Designing a minibinder against the nascent polypeptide-associated complex protein of Methanocaldococcus jannaschii

Target sequence: MFPGKVNPRMLKKMQKMMKDFGMETEDLDVRKVIFVFDDEEWVFEEPKVQVMDILGVKTYSITGKPKKIKKEKVEEEEEVKVEITEEDVELVAKQCNVSKEEARKALEECNGDIAEAILKLEEEKEEN

Starting binder, 93 residues: NPLIDFLRPIAPGVMKVFEENPEKAPQAVRGLSEIFIEVIRESDDPEIQANIAQMVQRLRETTAAHAGDLTDEQLRQIHDSLDDVEEALRAAN

Predicted starting complex, target first:
């Protein structure tokens, strides 16, 4: 006697009972599932996906480990309200010996960070 | 346990019926209850019986949470179904 063991006949009987009560399951052959959030995506490669349909109400079970991918910070910086003052532009232009237009562009690319803008412009001088 | 793994997704699916189509909740609970009763009859595993008891308790909580969407007759039908499962559990002890 094997207490607690499920035999194949019992599982088949229960699956028939489920169907008789309007309950069905289906395994989906899905290659990828993607959850899209505001600032990241979760990508499931080759997950196990099962649909449970109970009297027309469907639920989906996803089993697998996602890869969590954060969105690039550059896009958020472009959408963030950037305050770049004329004082900031003049400081960078003076420090790096560049035009105000070049200083303003560097500050915009660096989201108003004066130190980063100076560093970026100094790297460009080295290349020239 | 394969039988617990088989049962595990069914109860949440039935609970979703309360949200999506509450007038069919008594039918969904009756179906699940009949499956539980058959499992209890065919298995003497205390772990399975404990899991079924837990699922019945969650279904009673779900029923209470959705009582405003259900008629008195529908509530009675749901509780009768769950009572039958609990009686089967007592008979198995």
């Amino acid at each position: 006697m094997f207490p607690g063991k499920v035999n194949p006949r019992m599982l088949k009987k229960m699956q028939k009972m489920m169907k008789d009560f309007g309950m069905e399951t289906e395994d989906l052959d899905v290659r990828k599932v993607i959850f899209v959030f505001d600032d990241e995506e979760w990508v499931f490669e080759e997950p196990k996906v099962q649909v449970m349909d109970i009297l027309g109400v469907k639920t989906y079970s996803i089993t697998g480990k996602p890869k969590k991918i954060k969105k690039e910070k550059v896009e958020e910086e472009e959408e963030v309200k950037v305050e770049i003052t004329e004082e900031d532009v003049e400081l960078v232009a003076k420090q790096c010996n560049v035009s105000k237009e070049e200083a303003r562009k560097a500050l915009e690319e660096c989201n108003g960070d004066i130190a980063e803008a100076i560093l970026k412009l100094e790297e460009e001088k080295e290349e020239n | 346990n394969p039988l617990i793994d088989f049962l595990r997704p069914i109860a949440p699916g039935v609970m979703k019926v309360f949200e999506e189509n509450p007038e069919k909740a008594p039918q969904a609970v009756r179906g699940l209850s009949e499956i539980f009763i058959e499992v209890i009859r065919e298995s003497d595993d205390p772990e399975i019986q404990a899991n079924i008891a837990q699922m019945v308790q969650r279904l009673r909580e779900t029923t209470a949470a959705h009582a405003g969407d259900l008629t008195d007759e529908q509530l009675r039908q749901i509780h009768d179904s769950l009572d039958d499962v609990e009686e089967a559990l007592r008979a198995a002890n």

The site on the target was largely nonpolar and rich in methionine. Its helical part presented Met10, Leu11, Met14, Met17, Met18 and Phe21, along with the charged Lys13. Its strands presented Met23, Met52, Ile54, Val57 and Thr59, with Leu55 in a connecting loop. The binder laid its first two helices across both parts.

Every structure and every effect on binding reported here came from computation, not experiment. Each candidate was made from the best design so far, the incumbent, and compared with it.

Candidate 1. If I had to sum up the prediction for E38F in a word, it would be neutral. On the binder's second helix, Glu38 had touched target Met17 and formed a salt bridge with Lys13. Phenylalanine kept both neighbors and added Met10 and Met14, so the extra nonpolar packing may have just offset the lost charge pair. The starting design remained the incumbent.

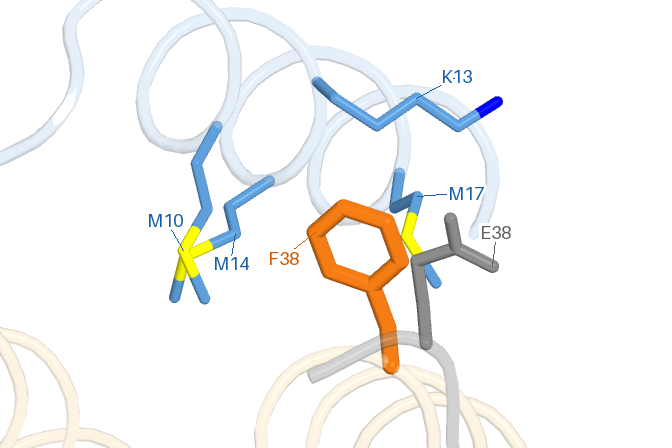
E38F, with the old side chain in gray, the new in orange, and target Met10, Lys13, Met14 and Met17 in blue. The close-ups each come from a single predicted structure, whose polar contacts are dashed; a bond that most other predictions lack is treated as absent in the text.

Candidate 2. Here was the call for Q27L: predicted binding was flat. Glutamine and leucine both rested against Leu55 in the target's loop. Making this second-helix contact more hydrophobic apparently added little, and the mutation was dropped.

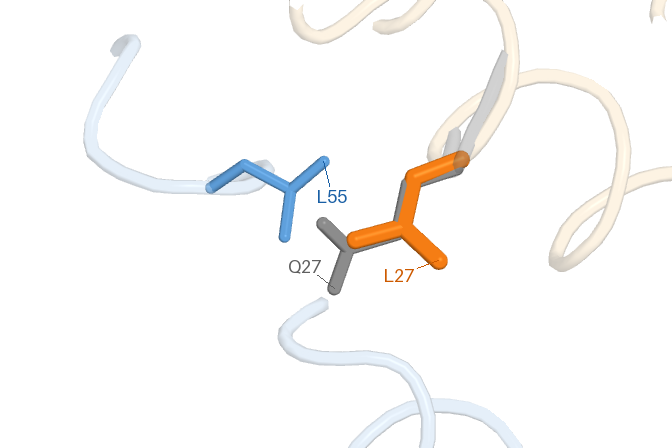
Q27L beside target Leu55.

Candidate 3. As far as modelled binding went, P12R, E34V, V39A and S43E together were neutral, and were not kept. Binder position 12 had no steady partner either way, and position 34 stayed on target Phe21. The shorter Ala39 only grazed target Met10 and Met14, while Glu43 in the binder's loop settled against Met10. Gains and losses may have cancelled.

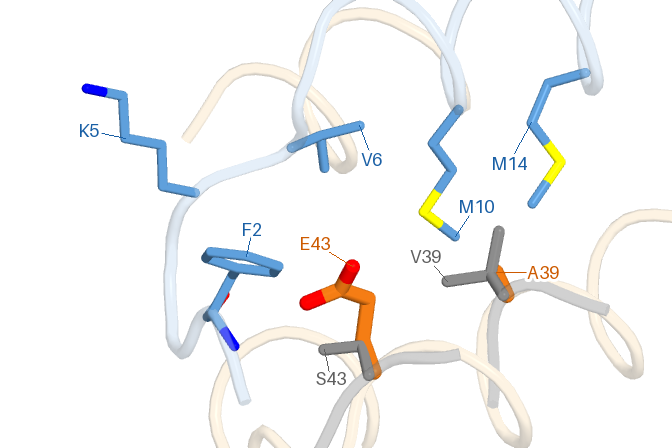
S43E and V39A with target Phe2, Lys5, Val6, Met10 and Met14.

Candidate 4. Predicted binding for K16Q was likely equal to that of the incumbent, which stayed. On the first helix, glutamine lay against target Val57 and Thr59 as lysine had. Removing the charge while keeping a long side chain seemed to matter little.

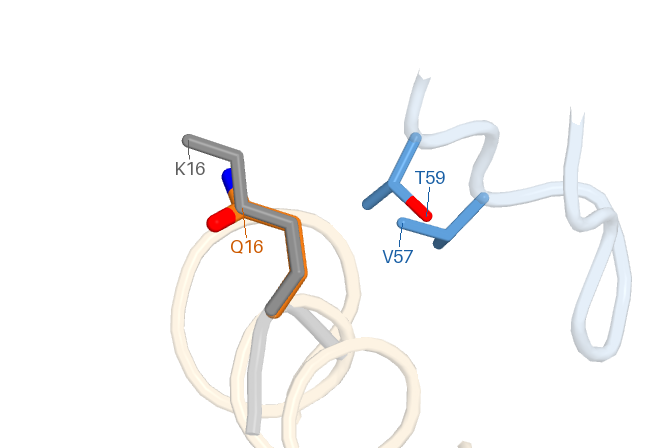
K16Q beside target Val57 and Thr59.

Candidate 5. Due to V39F, the predicted interaction was undermined, so valine stayed. Both side chains reached from the second helix to target Met10 and Met14. The ring found no new partner and may have crowded a space that valine already filled.

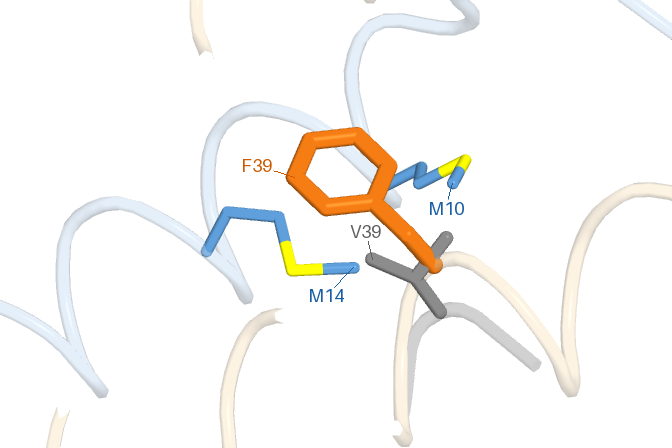
V39F with target Met10 and Met14.

Candidate 6. L32W on the binder left predicted binding flat against the incumbent. Leucine, on the second helix, had only brushed target Met23, and the much larger tryptophan did no more. It was not adopted.

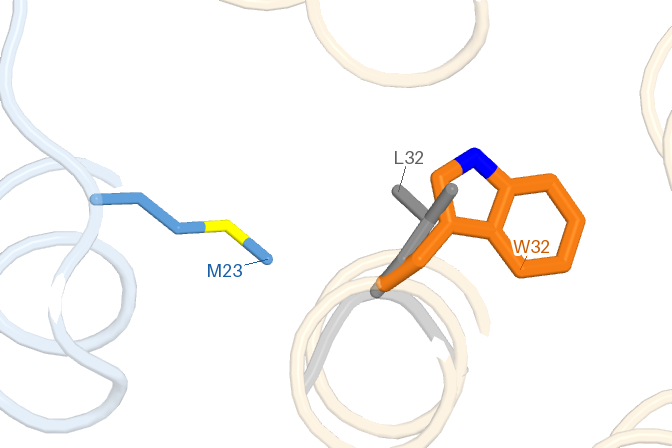
L32W near target Met23.

Candidate 7. In a word, the prediction for F6M was neutral. On the first helix, methionine kept phenylalanine's contacts with target Leu11, Met14 and Met18, though not Gln15. A flexible nonpolar chain could apparently stand in for the ring, but the incumbent was unchanged.

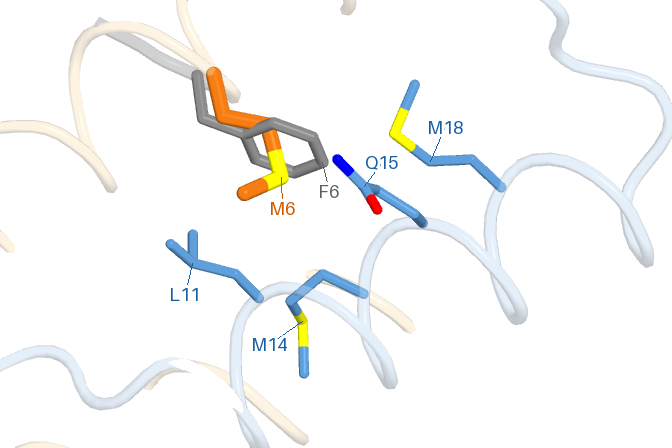
F6M among target Leu11, Met14, Gln15 and Met18.

Candidate 8. Here was the call for R30Y, E34S, E38F and S43E: predicted binding was up, and all four entered the incumbent. Unlike arginine, binder Tyr30 lay against target Phe21, which Ser34 still touched. Binder Phe38 traded the salt bridge for added contact with target Met10 and Met14, and Glu43 closed on Met10 too. Broader coverage of the nonpolar helical face plausibly helped, but no single mutation could be credited, and E38F alone had been neutral.

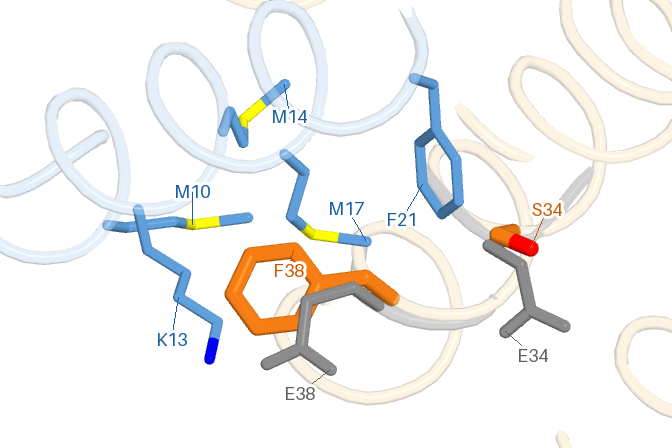
E38F and E34S with target Met10, Lys13, Met14, Met17 and Phe21.

Candidate 9. As far as binding the target went, V39P was predicted to be neutral and was set aside. Proline kept target Met14 but lost Met10, while binder Glu43 gained a hydrogen bond to the backbone of target Lys5. Proline usually strains a helix, yet no net cost appeared here.

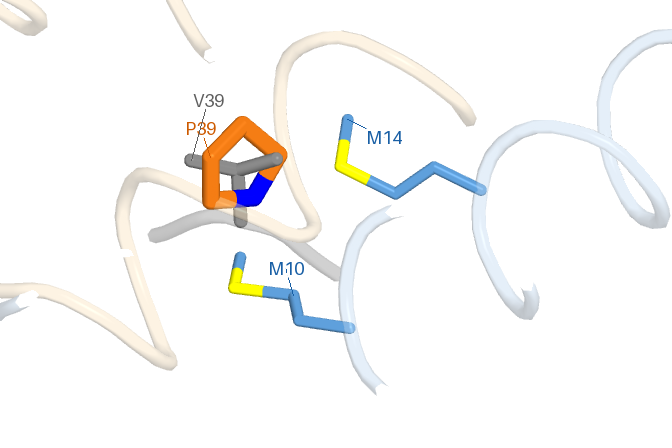
V39P with target Met10 and Met14.

Candidate 10. Computed binding for E43Y was likely slightly worse than that of the incumbent, so glutamate stayed. From the loop, tyrosine kept target Met10 and added Val6. However, binder Pro2 and Leu3 lost Val6, and Leu3 also lost Met10, suggesting that the ring competed for surface already covered.

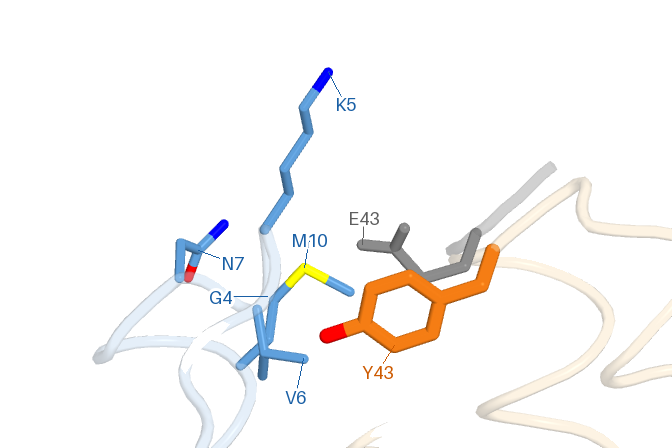
E43Y with target Gly4, Lys5, Val6, Asn7 and Met10.

Candidate 11. Due to K16A, the predicted interaction was reinforced, and this design became the incumbent. Lysine had leaned on target Val57 and Thr59, which alanine scarcely reached, so added contact was not the explanation. Since glutamine had been neutral earlier, the benefit may have come from removing a long polar chain that was costly to confine against the strand.

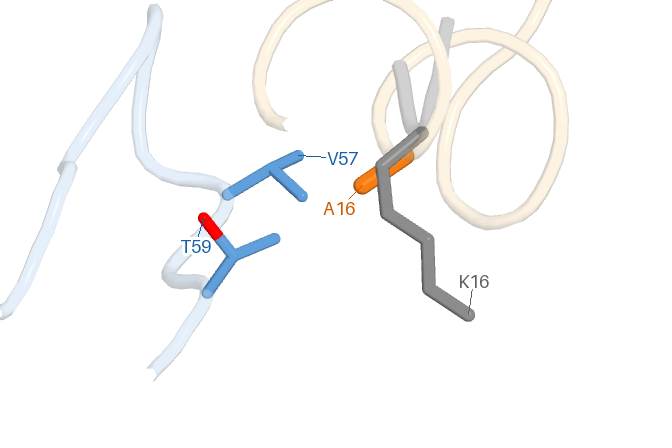
K16A beside target Val57 and Thr59.

Candidate 12. P12R on the binder sent predicted binding up against the incumbent and was carried forward. Proline had grazed target Thr59, arginine found no lasting partner, and binder Pro9 loosened from target Met52, so the contacts did not explain the gain. Removing a proline may have steadied the first helix, although the same mutation had been part of a neutral set in candidate 3.

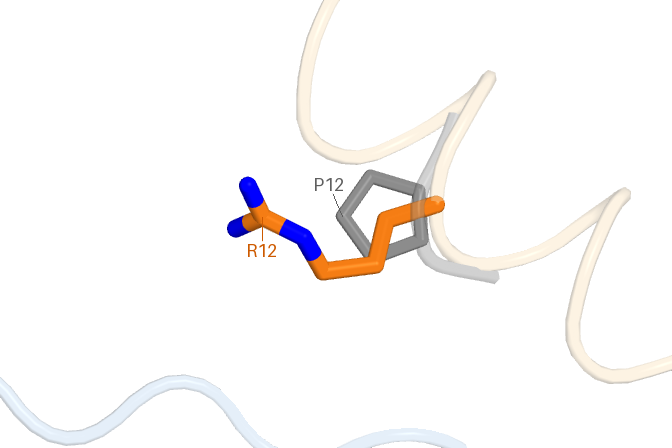
P12R, with no target residue close enough to be drawn.

Candidate 13. If I had to sum up the prediction for P9N, G13A, Q27P and G31A in a word, it would be worse. Yet binder Asn9 hydrogen-bonded to target Ser61, Ala13 met target Met52, Ile54 and Thr59, and Ala31 met target Phe21 and Met23. Binder Pro27 stayed on target Leu55. The new methyl groups may have hindered close approach, or proline may have distorted the second helix. The set was discarded.

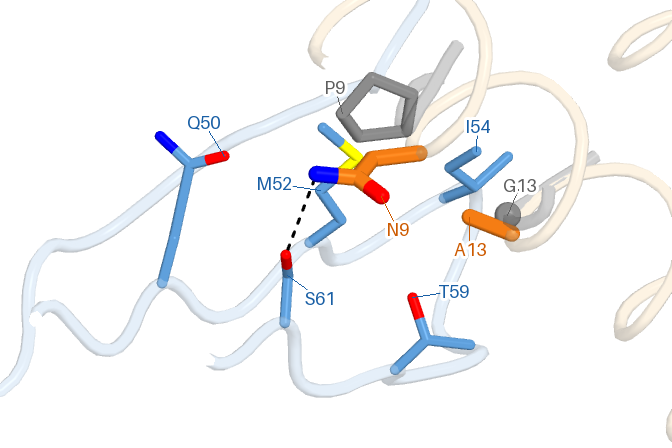
G13A and P9N with target Gln50, Met52, Ile54, Thr59 and Ser61.

Candidate 14. The call for F38E was that predicted binding stayed flat. Glutamate recovered the salt bridge to target Lys13 and gave up Met10 and Met14, mirroring candidate 1. The two chemistries again seemed interchangeable, and the incumbent kept Phe38.

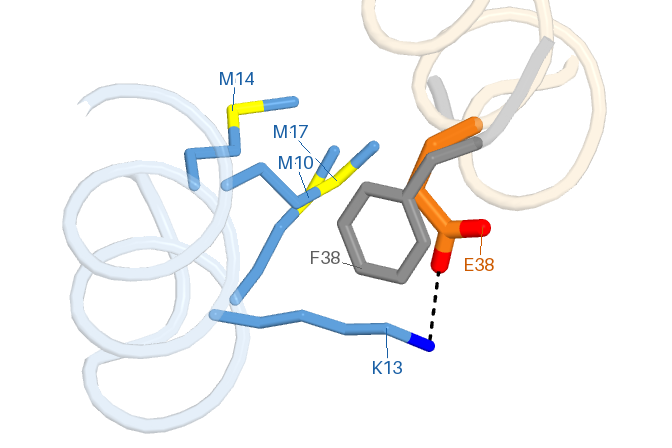
F38E with target Met10, Lys13, Met14 and Met17.

Candidate 15. As far as predicted binding went, F6Y, I10V, V14K and A16F were severely detrimental, and were rejected. The binder could not be placed reliably, so its new contacts were unknown. Previously, its Phe6 had covered target Leu11, Met14 and Met18, its Ile10 had covered Met18, Met23 and Met52, and its Val14 had met Ile54. Adding a hydroxyl and a charge to this nonpolar face while reshaping it probably spoiled the fit, though no mutation could be singled out.

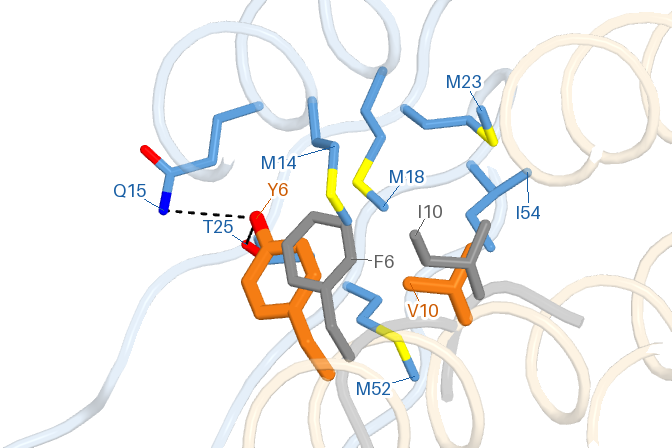
F6Y and I10V with target residues including Met14, Met18, Met23, Met52 and Ile54.

Candidate 16. Modelled binding for P9N, I10Y, N21A and I35M was likely worse than that of the incumbent, which stood. Binder Asn9 hydrogen-bonded to target Gln50, Tyr10 added target Thr25, and position 21 still only skimmed target Val57. Binder Met35 exchanged target Met17 for Met14, and binder Phe6 lost target Met18. One possible reading was that the new side chains disturbed the packing around Met18.

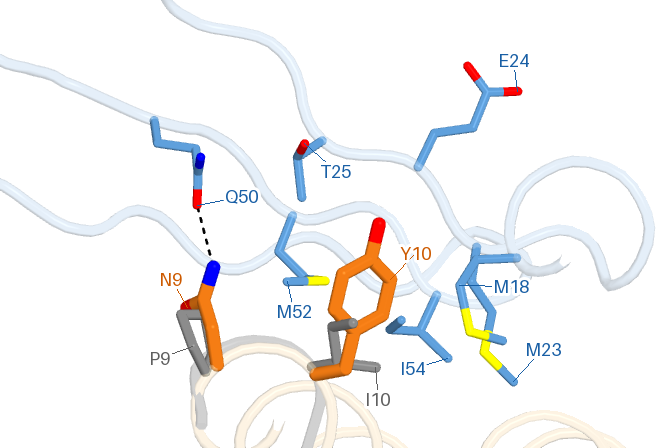
I10Y and P9N with target residues including Met18, Met23, Thr25, Gln50 and Met52.

Candidate 17. With P2A, the predicted interaction was undisturbed, and proline was retained. At the start of the first helix, alanine only brushed target Val6, where proline had rested, and binder Leu3 lost target Val6 and Met10. These edge contacts apparently contributed little here.

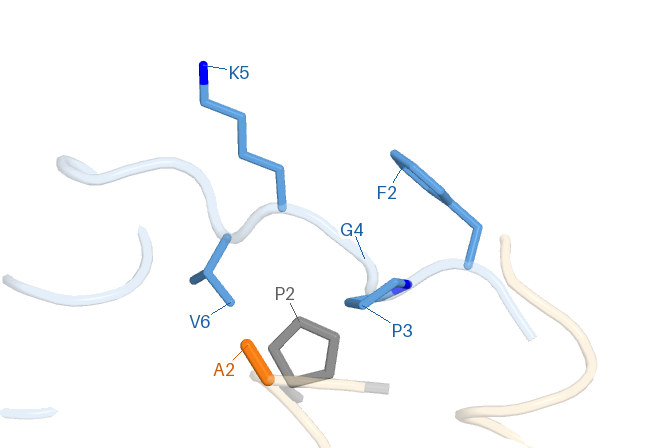
P2A near target Phe2, Pro3, Gly4, Lys5 and Val6.

Candidate 18. F6L, P26A, F38K and Q54R on the binder brought predicted binding slightly down against the incumbent and were not kept. Binder Leu6 lost target Leu11, while binder positions 26 and 54 stayed out of contact. Lys38 gave up target Met10 and Met14 and put a positive charge near target Lys13. Thinner packing and repulsion may both have hurt, perhaps softened by a new salt bridge from binder Glu42 to Lys13.

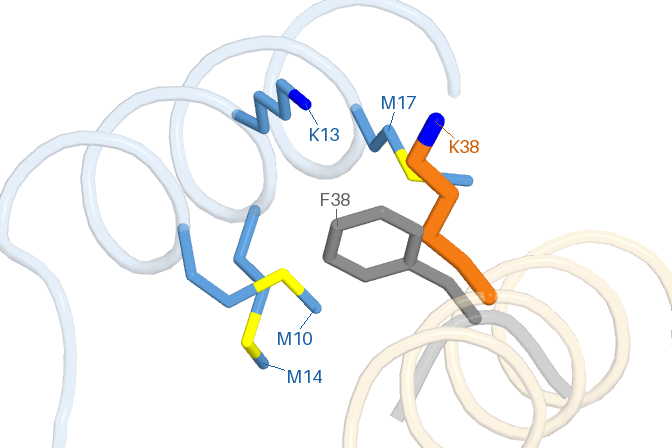
F38K with target Met10, Lys13, Met14 and Met17.

The best design overall was candidate 12, carrying P12R, K16A, R30Y, E34S, E38F and S43E. Its predicted binding was far better than that of the start, and its interface was modelled with moderate confidence.

Final sequence: NPLIDFLRPIARGVMAVFEENPEKAPQAVYGLSSIFIFVIREEDDPEIQANIAQMVQRLRETTAAHAGDLTDEQLRQIHDSLDDVEEALRAAN

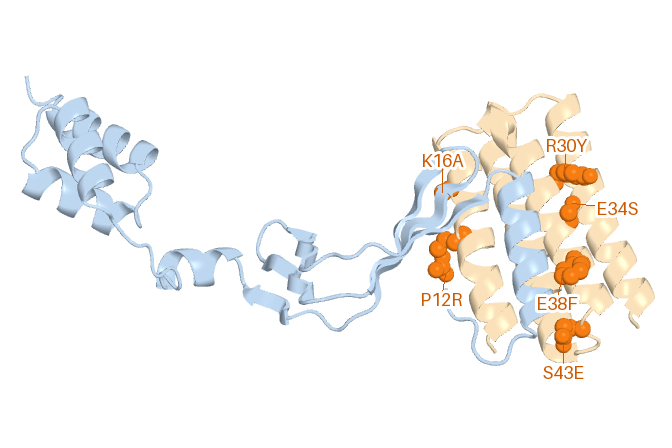
The final complex, with the target in pale blue, the binder in pale orange and the side chains that differ from the start as orange spheres.

The predictions favored a binder with a well-fitted nonpolar face. On its first helix, Phe6 and Ile10 covered the target's methionines, with methionine also tolerated at position 6, while Val14 and Val17 met the strand surface around target Ile54. Alanine was preferred to lysine at binder position 16, and arginine to proline at 12. On the second helix, Ile35 and a compact residue at 39 faced the methionines, and position 38 accepted either a ring for packing or an acid to pair with target Lys13. Binder Tyr30 and Ser34 on target Phe21, and Glu43 on target Met10, were favored as a group with Phe38.

The predictions disfavored phenylalanine at binder position 39 and, slightly, tyrosine at 43. More tentatively, because the mutations came in sets, they argued against polar or charged groups along positions 6, 10 and 14, replacing the glycines at 13 and 31, and a positive charge beside target Lys13. On this surface, fit appeared to count for more than added contact.